The target is a type II toxin-antitoxin system HicA family toxin from Bacteroidota.

Target sequence: MAVLDPKKAISNLLQKGFIKESSHHHYYEFWHDNKLVARTYSSHNGQELNDFLIASMAKQCGMPKKFFIEFAKCTKSKEDFINLLKEKGDI

Starting binder sequence: DEEELEFYRLSELANIATKTGDRKLQNEVVSEFERRAAEMGKIDPEMAERYRDILEIFKEAIA

Computed backbone of the complex, before any changes:
């Protein structure tokens, strides 16, 4: 069962090109060539990201769960993510 | 916001229900996720999607 620190995960998403959208809910969006490619959420109440939240967030980003964990921990780069999206045909 | 807090509360209950193997709690959590997903589908599709994602993952974990 995986656990992530939400503040570190958010910081890493932002560093890799996600942008915060703060309308009704807190969302983090990744855009490529003016296309919204991924949109996910994170905990804002200090709650650790449990295995269920991680799996849901990964799905919203179009990432395998393991890839998302590595992405949130900086062992996968923005370039790795772009390559993943190209392989899948999403971009 | 109140619905996001409820979502996180239920997600933690799912985590507890999985760890303890408490079948009664597992069934209650499934029912709560189903109810919240249905209710949000009318007024907040983004929250409904979050509830459905966790519900699907949770059902597989406790199957």
């Amino acid at each position: 069962m995986a656990v992530l620190d939400p503040k570190k995960a958010i910081s890493n998403l932002l560093q890799k090109g996600f942008i915060k959208e703060s309308s009704h809910h807190h969302y983090y969006e990744f855009w490529h060539d003016n296309k919204l490619v991924a949109r996910t959420y994170s905990s804002h109440n200090g709650q650790e990201l449990n295995d269920f939240l991680i799996a849901s967030m990964a799905k919203q980003c179009g990432m395998p769960k393991k890839f998302f964990i590595e992405f949130a921990k900086c062992t996968k780069s923005k370039e790795d993510f772009i390559n993943l999206l190209k392989e899948k045909g999403d971009i | 916001d109140e619905e996001e807090l409820e979502f996180y509360r239920l997600s933690e209950l799912a985590n507890i229900a999985t760890k303890t193997g408490d079948r009664k709690l597992q069934n209650e959590v499934v029912s709560e996720f189903e109810r919240r997903a249905a209710e949000m589908g009318k007024i907040d599709p983004e929250m409904a999607e979050r509830y459905r994602d966790i519900l699907e993952i949770f059902k597989e974990a406790i199957a």

All structures and outcomes described here come from computation, not from experiment.

The first design changes the binder's Ala14 to Gly and Glu46 to Ala, and it underperforms the start by far in silico, yielding no reliable complex. Ala14 lay against the target's Phe52, while Glu46 hydrogen-bonded to the target's Tyr27 and paired with its Arg39. Alanine cannot make those polar links and glycine may loosen helix 1, so either mutation could be responsible.

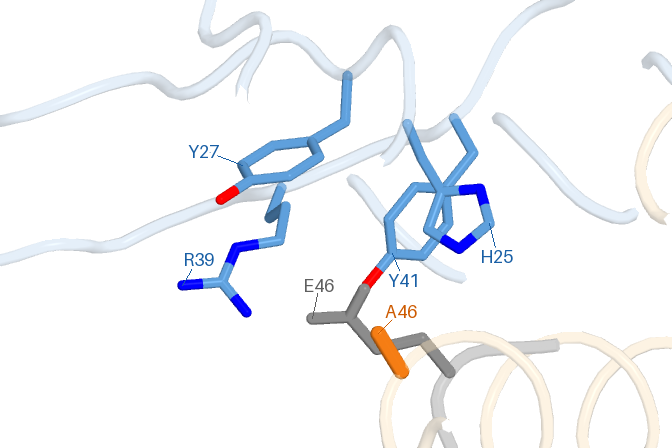
Glu46 to Ala near the target's Tyr27 and Arg39, with the old side chain gray, the new one orange and target residues blue. Only one of the repeated predictions is pictured each time, with dashes for its possible hydrogen bonds; the text follows the consensus of the predictions, so the two can differ.

Glu4 to Lys with Phe7 to His also underperforms heavily, leaving the binder's placement uncertain. In the starting design, still the running best, Glu4 hydrogen-bonds to the target's His25 and Phe7 rests on the target's Tyr41 and Leu53. A polar imidazole plausibly suits that hydrophobic patch less well.

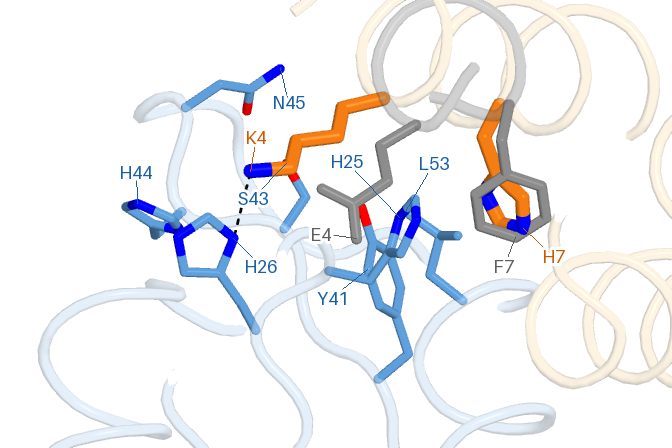
Glu4 to Lys and Phe7 to His near the target's His25, Tyr41 and Leu53.

With Glu4 to Asp and Phe7 to Leu, the design underperforms the running best. The shorter acid bonds to the target's Ser43 instead of His25, and leucine reaches the target's Leu53 but not Tyr41. The binder's Tyr8 also loses hydrogen bonds, which suggests that helix 1 sits less snugly.

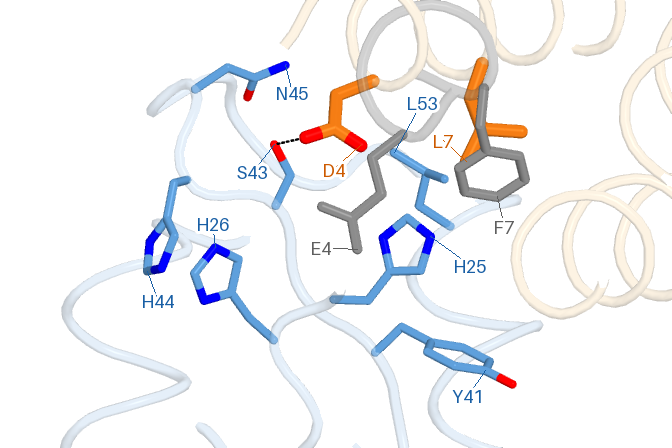
Glu4 to Asp and Phe7 to Leu near the target's His25, Ser43 and Leu53.

Glu12 to Met with Ala61 to Met outperforms the start in silico and becomes the running best. Position 12 only grazes the target with either side chain, while Met61 offers the target's Phe52 more nonpolar surface than alanine did. The binder's Ser11 and Asn15 also gain contacts with Phe52, so a closer fit there may be the benefit.

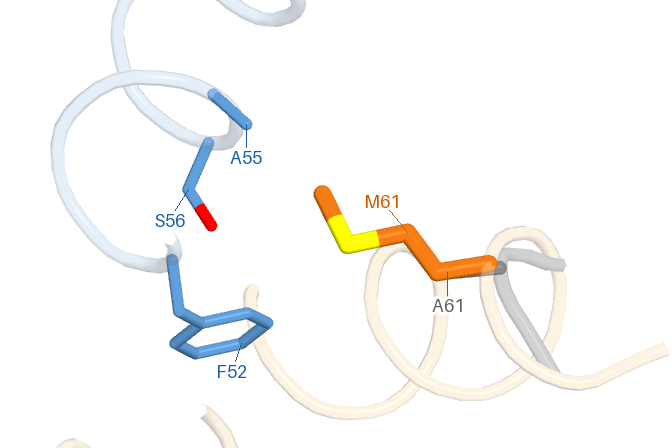
Ala61 to Met beside the target's Phe52 and Ala55, with the old binder laid onto the new pose.

Ile54 to Val and Ile57 to Ser, both in helix 3, together underperform the running best. Valine still meets the target's Phe52, but serine hardly reaches the target, whereas Ile57 lay along its Ser56, Lys59 and Gln60. Reduced hydrophobic coverage of this target helix is a likely cost.

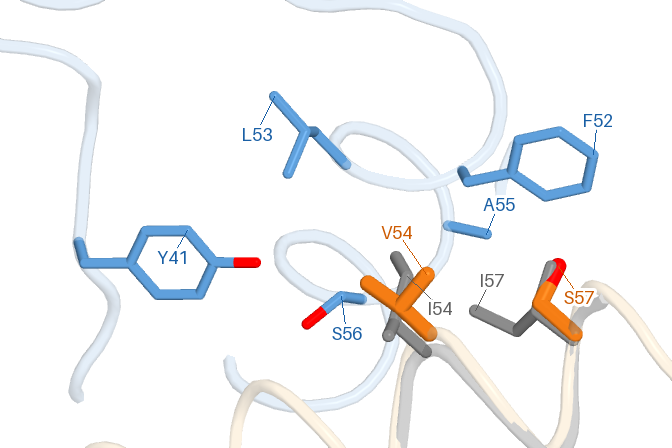
Ile54 to Val and Ile57 to Ser near the target's Phe52 and Ser56, with the old binder laid onto the new pose.

Combining Ala14 to Tyr with Arg50 to Met underperforms by a wide margin and gives no dependable binding mode. Tyrosine may be too bulky where alanine met the target's Phe52. Methionine could lie on the target's Tyr41 as arginine did, but it lacks a polar tip.

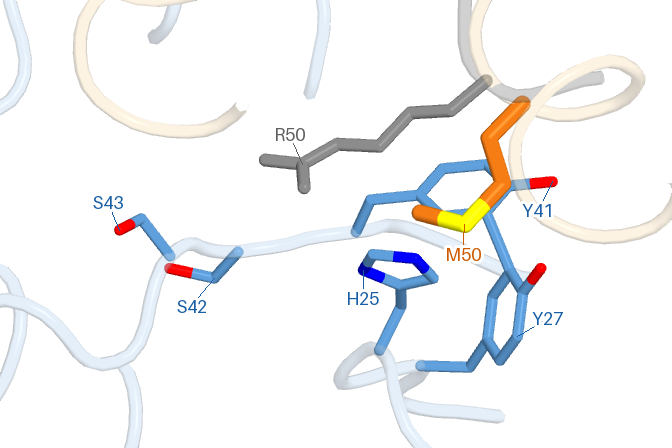
Arg50 to Met near the target's Tyr27 and Tyr41, with the variant laid onto the earlier pose.

Ser11 to Met with Asp53 to Tyr likewise underperforms severely, and no credible complex emerges. Asp53 was only marginally in contact, but Ser11 hydrogen-bonded to the target's Asn50 while fitting against its Phe52 and Leu53. Methionine forfeits that bond and may crowd the site.

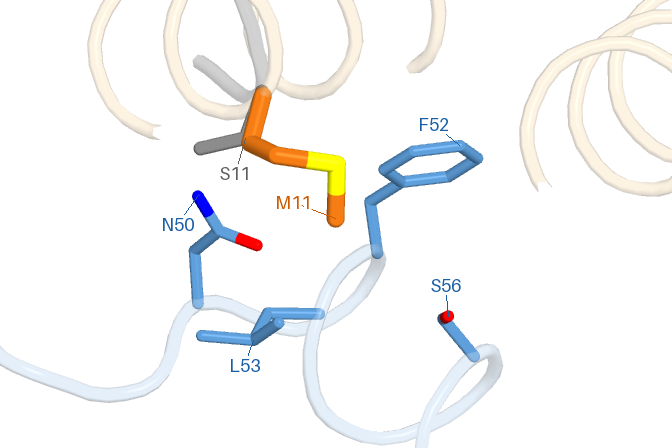
Ser11 to Met among the target's Asn50, Phe52 and Leu53.

The design carrying Glu4 to Asp and Glu60 to Lys underperforms in silico. Residue 4 trades hydrogen bonds to the target's His25 and Ser43 for one to its His44. At position 60, a salt bridge with the target's Lys59 gives way to neighboring positive charges, and their repulsion is the likelier penalty.

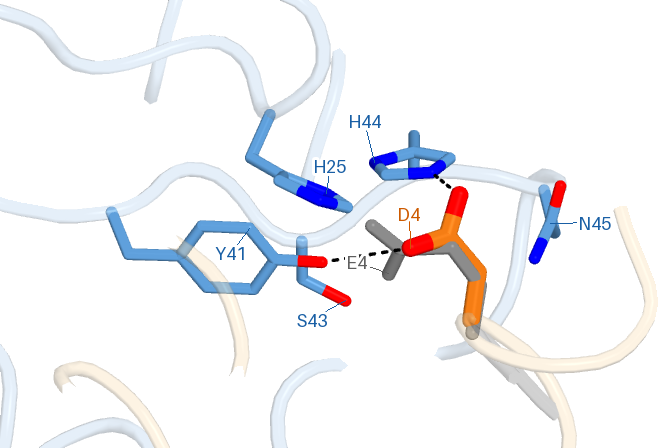
Glu4 to Asp near the target's His25, Ser43 and His44.

Asp44 to Gln with Phe58 to Glu greatly underperforms, without settling into a trustworthy pose. Asp44, in a binder loop, hydrogen-bonded to the target's His25, and Phe58 lay against the target's Phe52. Placing a charge on that aromatic surface is probably costly, though the loop mutation may contribute.

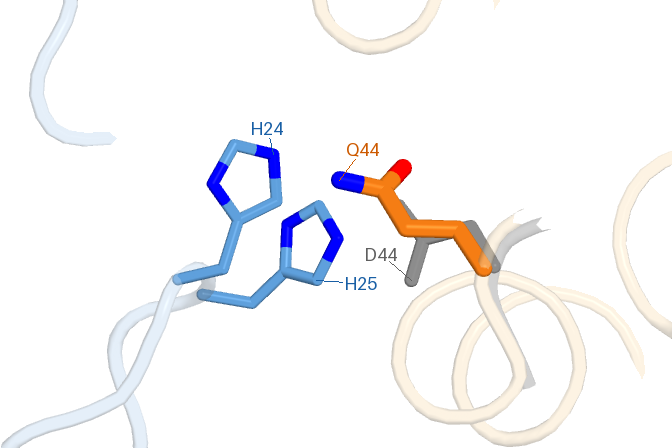
Asp44 to Gln near the target's His24 and His25, with the variant laid onto the earlier pose.

Tyr8 to Thr with Arg50 to Asn performs on a par with the running best and is not kept. Threonine gives up tyrosine's contacts with the target's Leu53 and Glu48 backbone but hydrogen-bonds to its Asn45 and Gln47. Asn50 of the binder stays on the target's Tyr41 and adds a bond to its Gln60, so gains and losses may cancel.

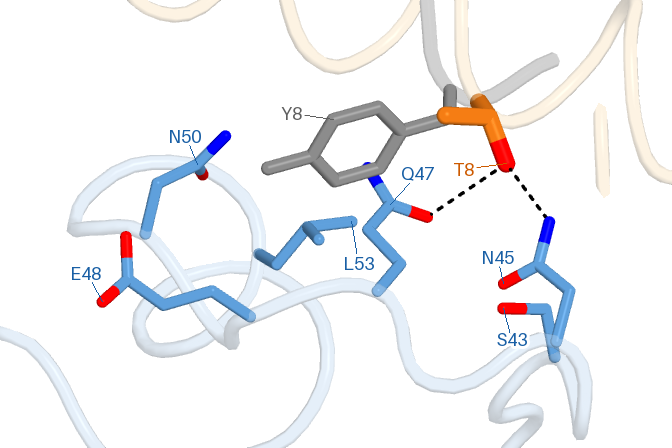
Tyr8 to Thr near the target's Asn45, Gln47 and Leu53.

Asp1 to Ser with Arg50 to Gln outperforms the running best and replaces it. Residue 1 is peripheral before and after. Glutamine preserves the contact with the target's Tyr41 and adds a hydrogen bond to its Gln60. A neutral amide may suit a surface near the target's Arg39 and Lys59, although its effect is not isolated.

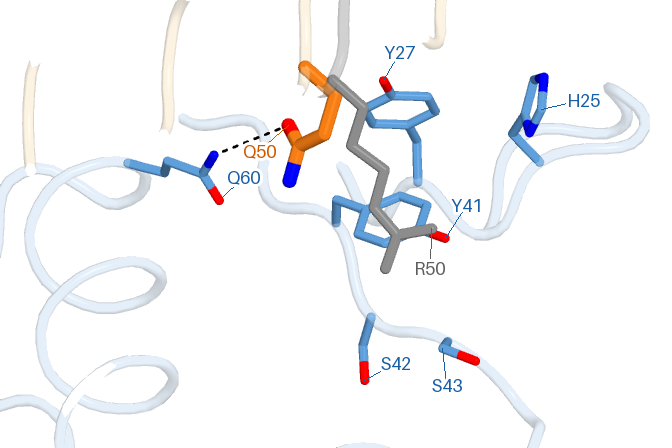
Arg50 to Gln near the target's Tyr41 and Gln60.

Glu4 to Asp with Met12 to Gln roughly matches the new running best, which is retained. The acid's hydrogen bond moves from the target's His26 to its Tyr41, and residue 12 still only brushes the target's Asn50. Both positions appear tolerant here.

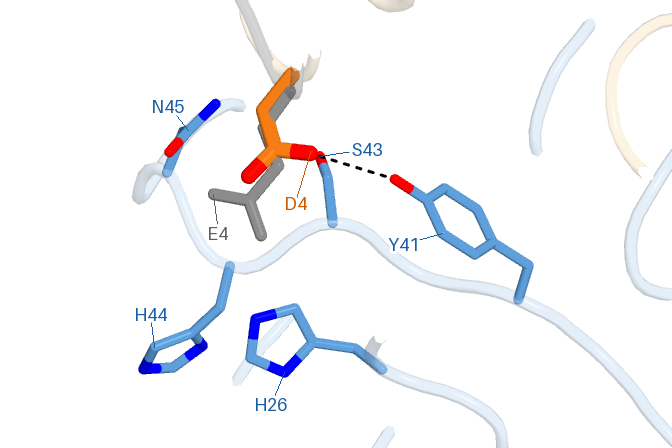
Glu4 to Asp near the target's His26 and Tyr41.

Glu4 to Met with Asn15 to Gln makes little difference in silico and is set aside. Methionine replaces the hydrogen bond to the target's His26 with packing on its Tyr41, suggesting that an acid is dispensable. Gln15 bonds to the backbone of the target's Asp51 instead of Phe52 and reaches its Met1.

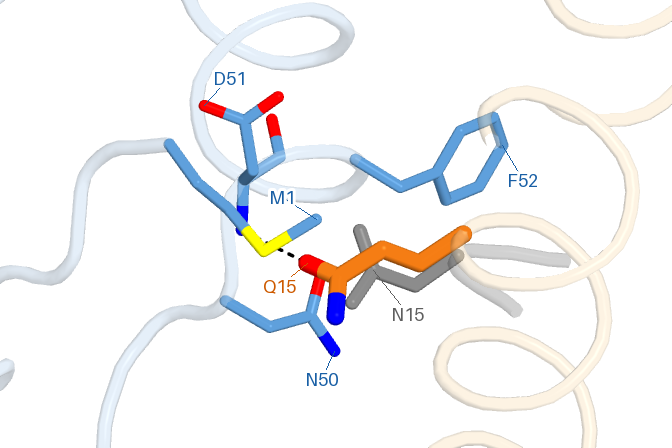
Asn15 to Gln near the target's Met1, Asp51 and Phe52.

Glu46 to Lys with Phe58 to Met underperforms by a large margin. Lysine keeps a backbone bond to the target's Tyr27 and gains a salt bridge with its Glu21, and methionine still touches the target's Phe52. These contacts hardly explain the drop, though a positive charge near the target's Arg39 or the missing aromatic ring could matter.

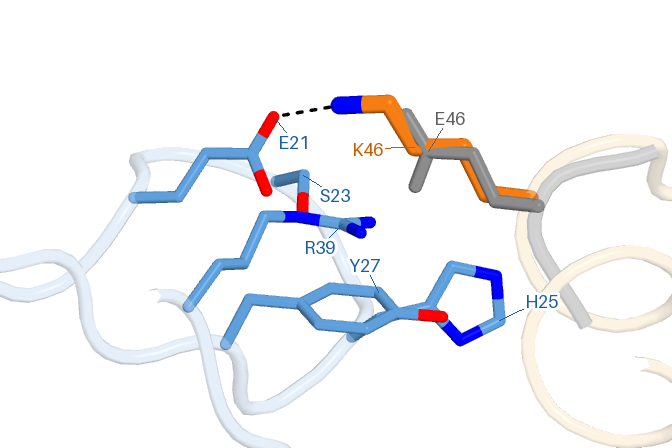
Glu46 to Lys near the target's Glu21, Tyr27 and Arg39.

When Tyr8 to Phe accompanies Lys19 to Gly, the design underperforms badly and has no convincing pose. Phenylalanine lacks the hydroxyl available to bond with the target's Glu48 backbone. Glycine removes the contact with the target's Met1 and the salt bridge to its Asp51, and may weaken helix 1.

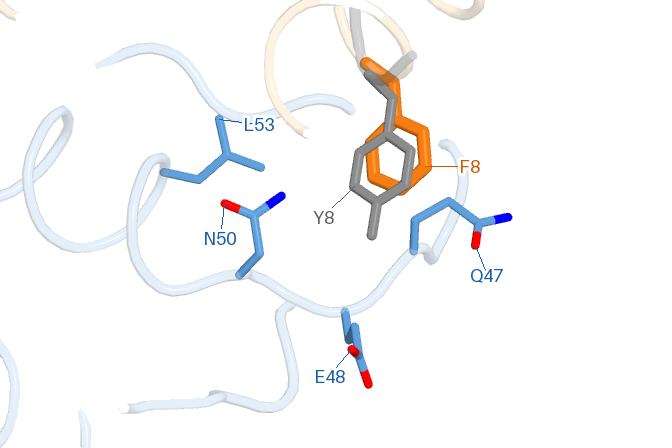
Tyr8 to Phe near the target's Gln47, Glu48 and Leu53, with the variant laid onto the earlier pose.

Asn15 to Tyr with Lys19 to Glu strongly underperforms the running best. Tyrosine lies against the target's Met1 and Asp51, abandoning asparagine's contacts with its Asn50 and Phe52. Glu19 puts a negative charge beside the same Asp51, probably turning attraction into repulsion.

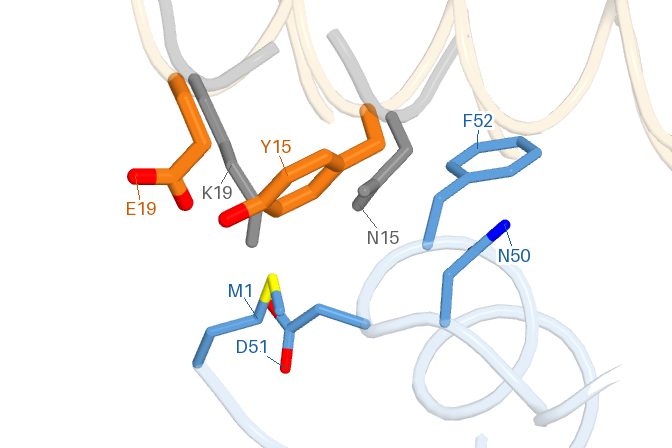
Asn15 to Tyr and Lys19 to Glu near the target's Met1, Asp51 and Phe52.

Ser11 to Asp with Ile57 to Val underperforms sharply, and the complex cannot be modelled with confidence. Aspartate would bring a charge against the target's Phe52 and Leu53, where a small neutral residue seems to fit better. Valine shortens the side chain that lay on the target's Ser56 and Lys59.

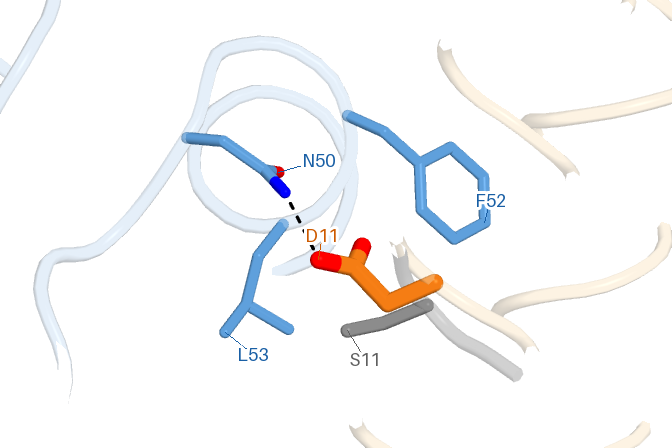
Ser11 to Asp among the target's Asn50, Phe52 and Leu53.

Asn15 to Val with Met61 to Glu outperforms the running best in silico and is carried forward. Valine gives up the backbone hydrogen bond to the target's Phe52 but packs against its Met1, Asn50 and Phe52, and the binder's Thr18 joins in. Glu61 still touches Phe52, though no longer the target's Ala55. Better nonpolar packing may outweigh the lost polar links, including the salt bridge of the binder's Lys19.

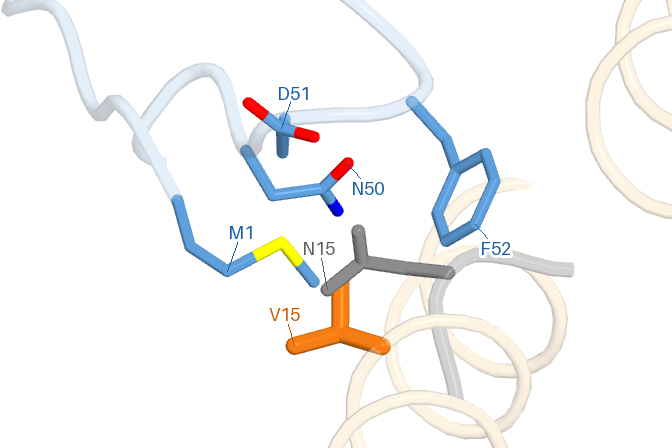
Asn15 to Val near the target's Met1, Asn50 and Phe52.

This design is the overall best. It carries Ser1, Met12, Val15, Gln50 and Glu61, has a confidently predicted interface, and far outperforms the start in silico.

Final binder sequence: SEEELEFYRLSMLAVIATKTGDRKLQNEVVSEFERRAAEMGKIDPEMAEQYRDILEIFKEEIA

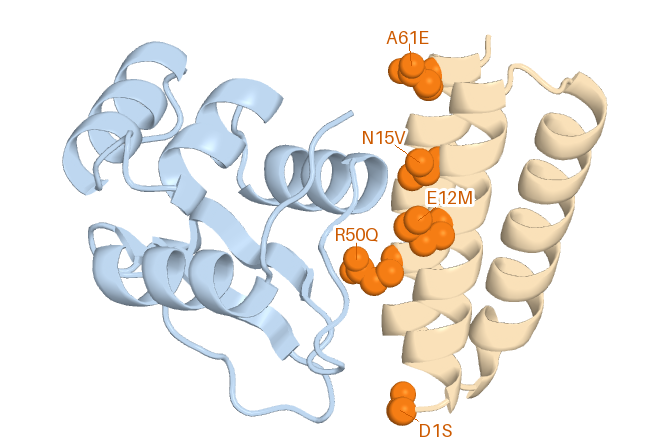
The final complex, with the target pale blue, the binder pale orange and side chains that differ from the start as orange spheres.

Because the mutations came in pairs, preferences at single positions remain inferences. The predictions favor a largely nonpolar cradle for the target's Phe52 and Leu53, built from the binder's Phe7, Val15, Ile54, Ile57 and Phe58, with small residues at Ser11 and Ala14. Around it they favor polar partners on the binder: Tyr8 for the target's Glu48 backbone, Asp44 for its His25, Glu46 for its Arg39, Gln50 for its Tyr27 and Gln60, and acids near its Lys59. Binder positions 1, 4, 12 and 61 appear more permissive. The predictions disfavor glycine in helix 1, bulk at binder positions 11 and 14, charge at 11 or 58, a shortened residue 57, and like charges facing the target's Arg39, Asp51 or Lys59.